Shaping a nanobody against a phage integrase

The target is the N-terminal region of a phage integrase from Pasteurellaceae. Its site is a largely helical surface of mixed hydrophobic and charged residues, bordered by loops. The binder is a 126-residue nanobody with three binding loops, CDR1 to CDR3.

Target sequence: MRDLVYSVSVLCKHNKDGSFGTAAERHKSLKSAMQAISDAGYGIRDVKQLKGKHIRFLVEKWKSDPNLSIGTIKNRMSHLRWLAERIGNPRIVERSNSSYAIKNRKYVDNIPIKLKTSLWSV

Starting binder: QVQLVESGGGLVQAGGSLRLSCAASGRSLFFFNMGWFRQAPGKEREIVGAINSLFGTTYYADSVRGRVTISRDYAQNTVYLQMNSLKPEDTAVYYCAAILVGQADNPLNQESYDYWGQGTQVTVSS

Predicted starting complex, target first:
């Protein structure tokens, strides 16, 4: 049965850039991220279907976790940018981590109103 | 699966205040958009307000606007409905409801929500 986690695992197995440890950490990180997207009820099954809203969901989830350091979040962002390049859609991830306010745990209060054109859409 | 349990209901005098809680178990509320609904005797269930978990954006029905506030506490996995300046017409059973953020639809439509608590009674006396 193919799902989003399977999709990213296949991609990671075919693209082992960097040292063995770097590739293994990236693979583990991306599997966890894809599982979280699936757990949130987004109905995508292929990493090529990833869009900016899925990335924003991950970032907000990580920012809300008091047990995750800013450094860990930044490392996960680098893995997401690597993935976006490999699927040919680098623009699903904003160029700078500052666009996500990763250092600011109060980011939710600072989101511009124009980003919320629908109450339920991200 | 998420389980929702409301609490904090009771009898309160008109003009008073009350805070309802909706405690979630099984899954983090961060995965869900949350709504508060109420149903008075003999009436249809109606939206009170909703909160988008990802951005914290809130919506409030016109009948309660300015008198209620929805907030959340991630550490306790709980959503709150703070109600002020209560009126007898606020008497109802209050329900919290949830839907996964990826499946969210119209927040005003109770049929958009998959998970519901059992409700808590609020009675506002003169």
């Amino acid at each position: 049965m193919r799902d989003l986690v399977y999709s990213v695992s296949v991609l990671c197995k075919h693209n082992k850039d960097g040292s063995f440890g770097t590739a293994a950490e990236r693979h583990k990180s991306l599997k966890s991220a894809m599982q979280a997207i699936s757990d949130a009820g987004y109905g995508i099954r292929d990493v090529k279907q990833l869009k900016g809203k899925h990335i924003r969901f991950l970032v907000e989830k990580w920012k809300s976790d008091p047990n995750l350091s800013i450094g860990t979040i930044k490392n996960r962002m680098s893995h997401l940018r690597w993935l976006a390049e490999r699927i040919g859609n680098p623009r699903i991830v904003e160029r700078s981590n500052s666009s996500y306010a990763i250092k600011n745990r109060k980011y939710v209060d600072n989101i511009p109103i124009k980003l919320k054109t629908s109450l339920w859409s991200v | 699966q998420v389980q929702l349990v409301e609490s904090g209901g009771g009898l309160v005098q008109a003009g008073g205040s009350l805070r309802l809680s909706c405690a979630a178990s099984g899954r983090s509320l961060f995965f869900f958009n949350m709504g508060w609904f109420r149903q008075a005797p003999g009436k249809e269930r109606e939206i009170v307000g909703a909160i988008n978990s990802l951005f914290g954006t809130t919506y409030y029905a016109d009948s309660v606007r300015g008198r209620v506030t929805i907030s959340r506490d991630y550490a306790q996995n709980t959503v709150y409905l703070q109600m002020n300046s209560l009126k007898p017409e606020d008497t109802a059973v209050y329900y919290c409801a949830a839907i996964l953020v990826g499946q969210a639809d119209n927040p005003l439509n109770q049929e958009s929500y998959d998970y519901w608590g059992q409700g808590t009674q609020v009675t506002v006396s003169s």

Numbering is sequential along each chain, with no antibody scheme applied. At the start, all three binder loops meet around target F57, while CDR1 and CDR3 also cover target A40. Target W120 offers another contact patch.

Each step makes replacements in the running best, initially the starting binder. All structures, and all gains or losses in binding, are computed rather than measured.

1. What happens to affinity when R to Y at position 27 and P to V at position 107 are introduced? Result: Predicted affinity falls sharply. Binder R27 hydrogen-bonds to the backbone of target D39, and binder P107 rests against target W120. The variant cannot be placed reliably, so losing either contact could be responsible. The starting binder stays.

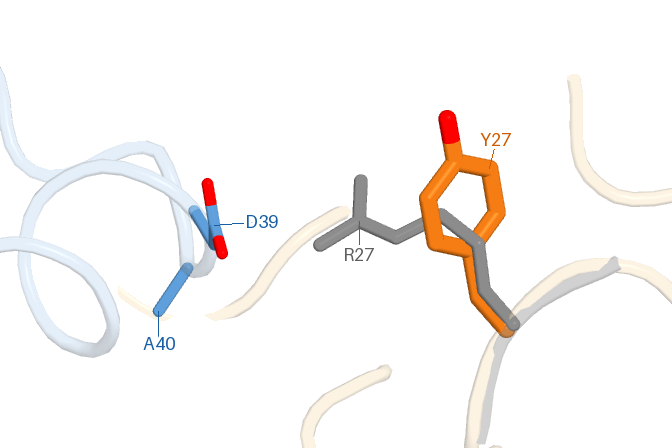
R to Y at position 27, overlaid on the earlier pose near target D39 and A40, with the old side chain gray, the new orange and target residues blue. Throughout, dashed lines are the polar contacts of just the one model drawn; only those that persist from model to model count as bonds in the text.

2. Could F to Y at position 31 and L to V at position 54 give the binder a tighter hold? Result: Yes, a tighter hold is predicted. Binder Y31 keeps phenylalanine's contacts with target D39, A40, F57 and K61, and binder V54, like leucine, touches target F57 and E60. A hydroxyl may suit the charged surroundings, but the unchanged contacts do not explain the gain. Both replacements carry forward.

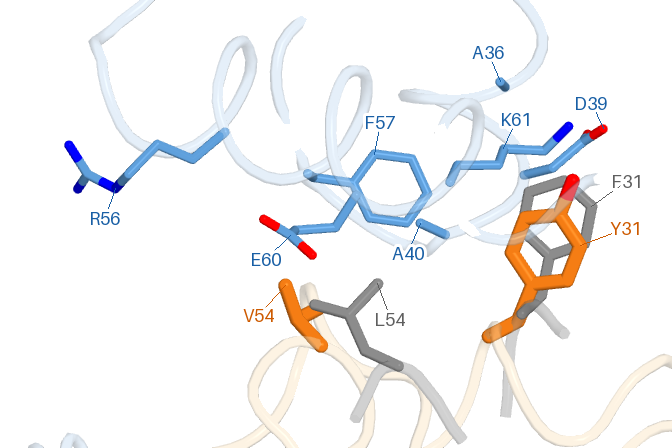
F to Y at position 31 and L to V at position 54, with target D39, A40, F57, E60 and K61.

3. How do Y to D at position 31 and G to E at position 56 affect complex formation? Result: It is predicted to be strongly disfavoured, and no dependable pose emerges. Aspartate removes the binder's ring from target F57 and may repel target D39. Binder G56 has no steady contact, though its flexibility could matter. Neither replacement is kept.

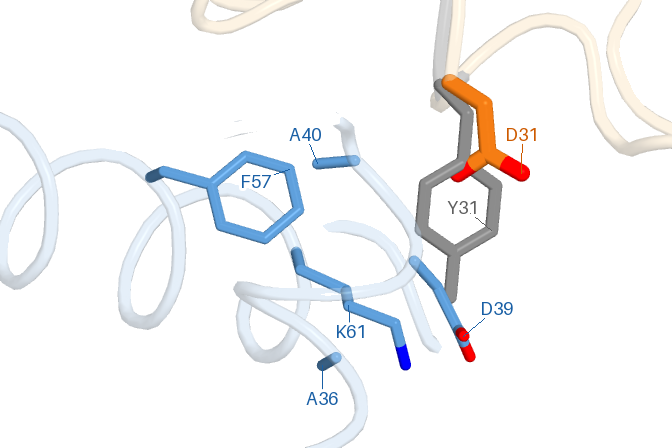
Y to D at position 31, overlaid on the earlier pose near target D39, F57 and K61.

4. What is the predicted binding consequence of R to S at position 27 with Y to L at position 31? Result: Decline. The drop is large, the placement uncertain and the variant discarded. Serine is probably too short for arginine's hydrogen bond to target D39, and leucine lacks a flat ring to lay against target F57.

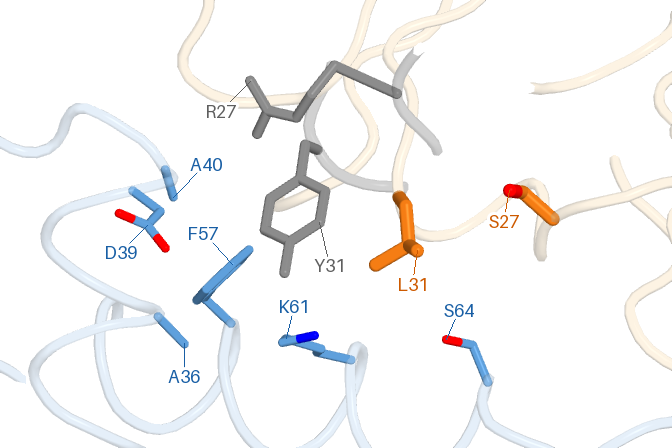
R to S at position 27 and Y to L at position 31, with target D39, A40 and F57.

5. Do Y to R at position 31 and D to G at position 105 weaken the interaction? Result: Yes, the modelled interaction weakens greatly, leaving no clear binding geometry. Arginine could complement target D39 in charge, yet may fill tyrosine's space poorly. Binder D105 has no stable target partner, but glycine could loosen CDR3. The running best stands.

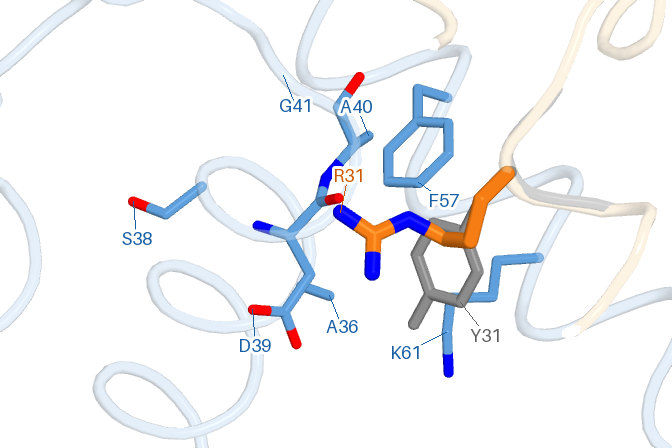
Y to R at position 31, overlaid on the earlier pose near target D39, F57 and K61.

6. What is the expected effect on binding of G to N at position 56 and G to I at position 102? Result: Strongly negative. Binder G102 forms a backbone-to-backbone hydrogen bond with target A40, a close approach that isoleucine may obstruct. With no trustworthy pose, harm from replacing binder G56 also remains possible. Both replacements are dropped.

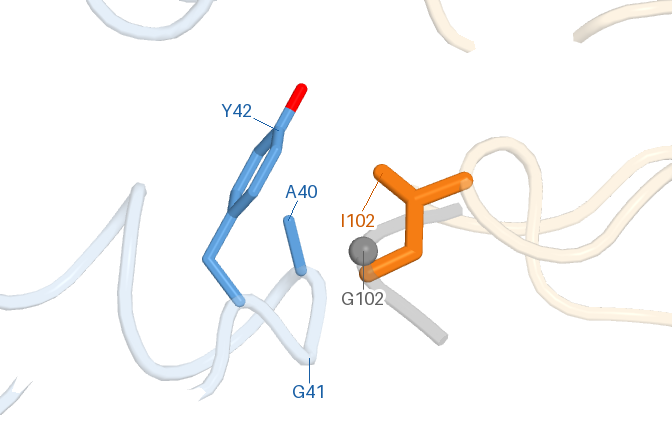
G to I at position 102, with target A40, G41 and Y42.

7. What happens to affinity with F to Y at position 30 and L to M at position 100? Result: Computed affinity falls. The pose shifts, and binder Y30 keeps target K61 and S64, adding a hydrogen bond to the latter's backbone, but loses target F57 and E60. Binder M100 retains target A40 and G41. The new bond may not repay the lost packing. The running best is unchanged.

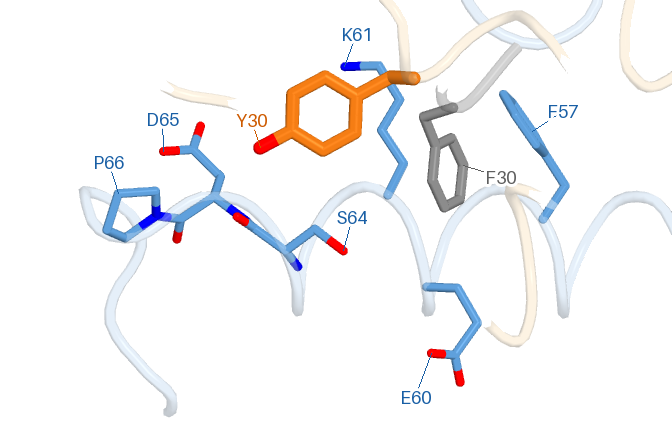
F to Y at position 30, with target F57, E60, K61 and S64.

8. Could V to P at position 101 and P to L at position 107 tighten the hold? Result: No, a much looser hold is predicted, without a settled pose. Binder V101 nestles against target A40, Y42 and F57, and binder P107 against target W120. Adding one proline and removing another may reshape CDR3 at both patches. Neither is retained.

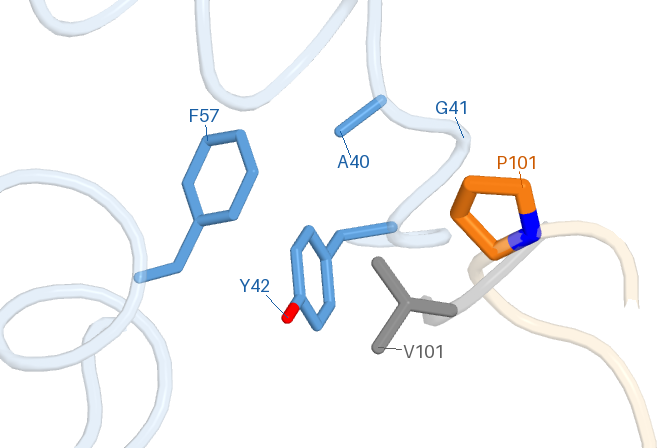
V to P at position 101, with target A40, Y42 and F57.

9. How does complex formation respond to Y to D at position 31 and V to W at position 101? Result: It is predicted to be heavily disfavoured. Both original binder residues touch target A40 and F57. Aspartate may leave a gap there while tryptophan crowds the patch, although the new contacts cannot be established. The variant is set aside.

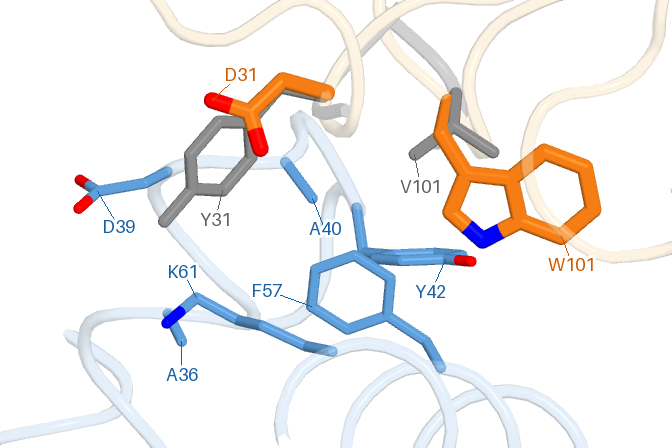
Y to D at position 31 and V to W at position 101, overlaid on the earlier pose near target A40, Y42 and F57.

10. Which word describes the predicted binding consequence of F to Y at position 55 with A to E at position 104? Result: Improvement. Binder E104 forms a salt bridge with target K53, where alanine has no steady contact. Binder Y55 keeps target R56 and adds I113. As the pose shifts, binder V54 gains target R56 and binder Q103 loses target G41. The charge pairing plausibly helps, but its contribution is not isolated. Both replacements carry forward.

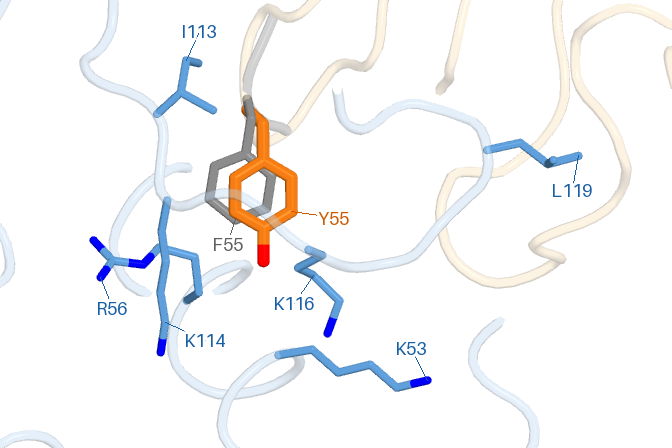
F to Y at position 55, with target K53, R56 and I113.

11. Do Y to F at position 31 and L to F at position 100 weaken the interaction? Result: Yes, the predicted interaction weakens. Binder F31 keeps tyrosine's partners, while binder F100 holds target A40 but loses G41. The pose moves, bringing binder V101 against target A40. Either the missing hydroxyl or the added bulk could be responsible. The running best stays.

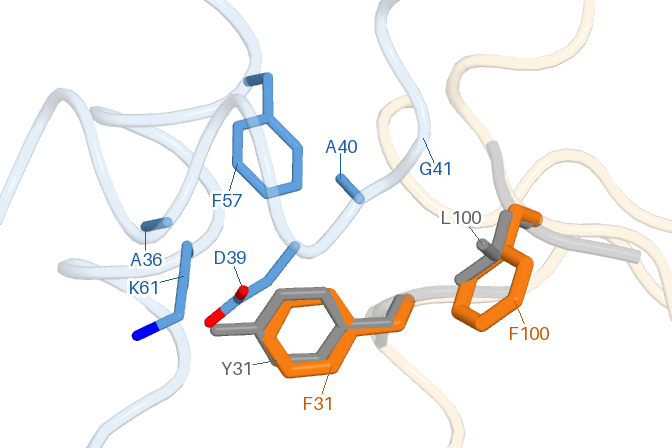
Y to F at position 31 and L to F at position 100, with target D39, A40, G41 and F57.

12. What is the modelled effect on binding of Y to A at position 31 and G to D at position 102? Result: Strongly negative, with no reliable placement. Alanine removes the ring that meets target F57. Aspartate may disturb the backbone bond to target A40 and brings negative charge near target D39. Neither is kept.

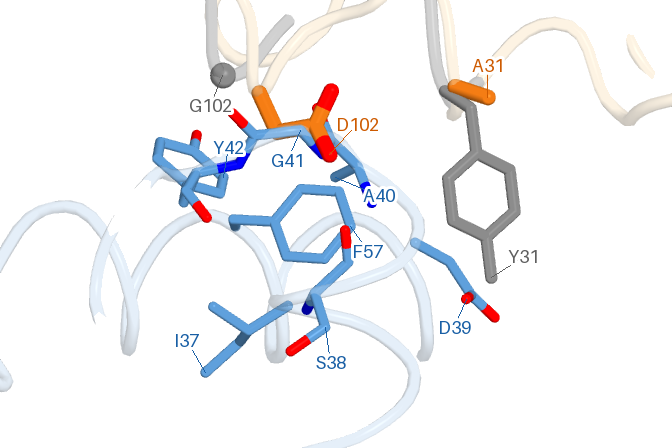
Y to A at position 31 and G to D at position 102, overlaid on the earlier pose near target D39, A40 and F57.

13. What happens to affinity with S to K at position 28 and F to W at position 30? Result: Predicted affinity rises. Binder W30 keeps target K61 and S64, trading F57 and E60 for D65, and binder V54 also loses target E60. The broader ring may cover this helix end better. Binder position 28 has no steady contact before or after, though its new charge could contribute. Both replacements carry forward.

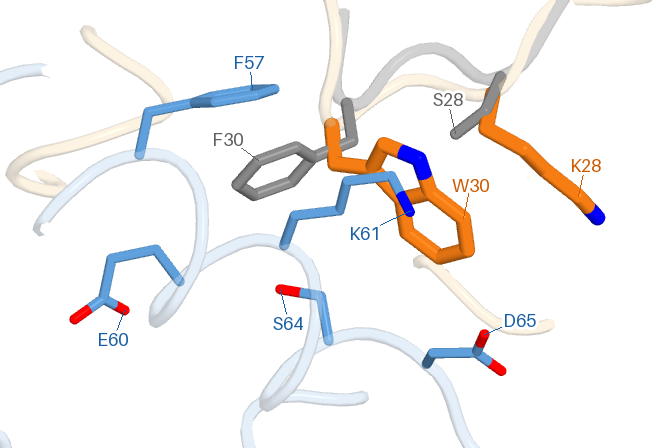
S to K at position 28 and F to W at position 30, with target K61, S64 and D65.

14. Could V to W at position 54 and T to W at position 58 give a tighter hold? Result: No, the computed hold is far looser. Binder W54 keeps target F57 but exchanges R56 for E60. Binder T58 only grazes target L115 and L119, whereas W58 lies against target I111, P112 and K114. Binder Y55 gains target E60, and binder T57 gains target L119 and W120. These added contacts do not explain the loss; two bulky rings may strain CDR2. Both are dropped.

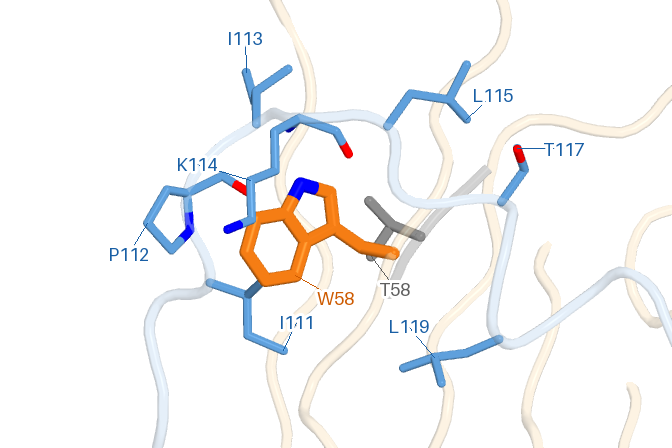
T to W at position 58, with target I111, P112 and K114.

15. What do N to P at position 52 and Y to H at position 55 mean for complex formation? Result: It is predicted to be strongly disfavoured. Binder P52 presses against target L119 and W120, which asparagine only brushes, while binder H55 keeps target R56 but loses V122. The pose shifts, separating binder Y31 from target K61 and binder D73 from target V108. An altered CDR2 may thus unsettle distant contacts. The running best stands.

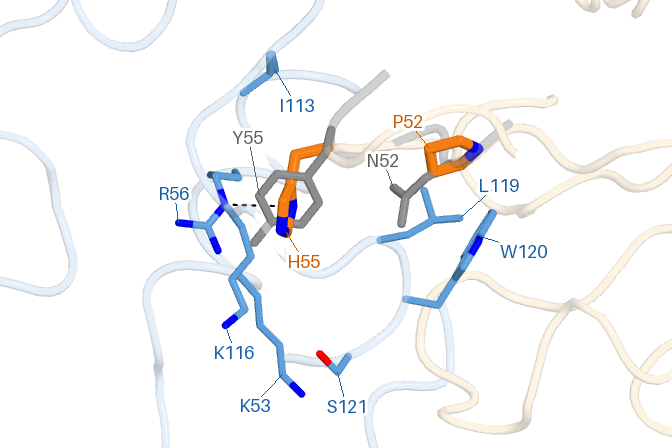
N to P at position 52 and Y to H at position 55, with target R56, L119 and W120.

16. What is the predicted binding consequence of T to Q at position 58 with V to W at position 101? Result: Decline. The loss is large and the pose unresolved. Binder V101 fits against target Y42 and F57, where tryptophan may be too big. Binder T58 only skims the target, but its replacement could also matter. Neither is kept.

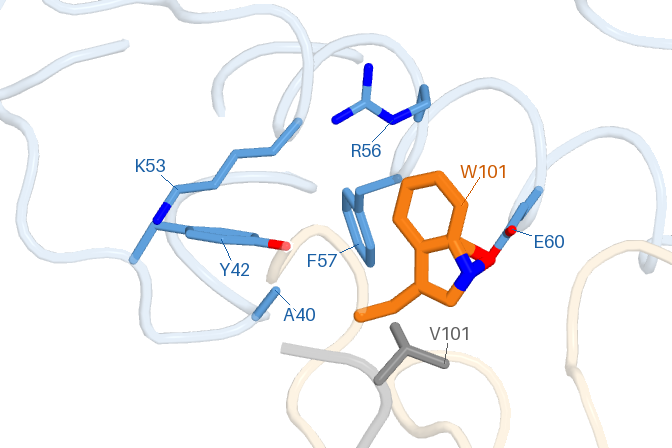
V to W at position 101, with target Y42 and F57.

The overall best design combines the replacements from steps 2, 10 and 13: binder K28, W30, Y31, V54, Y55 and E104. It is predicted to bind far better than the start, with a confidently modelled interface.

Final binder: QVQLVESGGGLVQAGGSLRLSCAASGRKLWYFNMGWFRQAPGKEREIVGAINSVYGTTYYADSVRGRVTISRDYAQNTVYLQMNSLKPEDTAVYYCAAILVGQEDNPLNQESYDYWGQGTQVTVSS

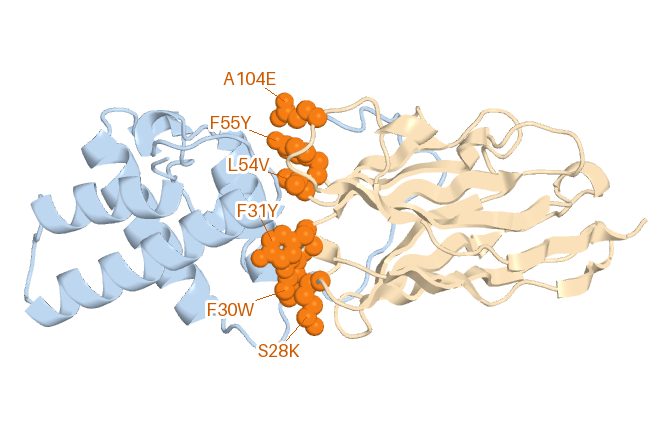
The final complex, with the target pale blue, the binder pale orange and side chains that differ from the start as orange spheres.

What does this target want from a binder? Because replacements come in pairs, individual preferences are inferences. In CDR1, the predictions favour tyrosine at position 31 against target A36, D39, A40, F57 and K61, tryptophan at 30 against target K61, S64 and D65, and arginine at 27 reaching the backbone of target D39. In CDR2, they favour compact valine at 54 and tyrosine at 55, both against target R56.

In CDR3, they favour leucine at 100 and valine at 101 over target A40 to Y42, glycine at 102 for the backbone bond, glutamate at 104 opposite target K53, and proline at 107 on target W120. Binder framework residues R72 to Y74 also meet target Y107 to D109, though no step varies them.

The predictions argue against non-aromatic residues at binder position 31, tryptophan at 101 or at 54 and 58 together, replacing the glycines at 56 and 102, and adding or removing the loop prolines tested. Extra contacts alone do not ensure better predicted binding.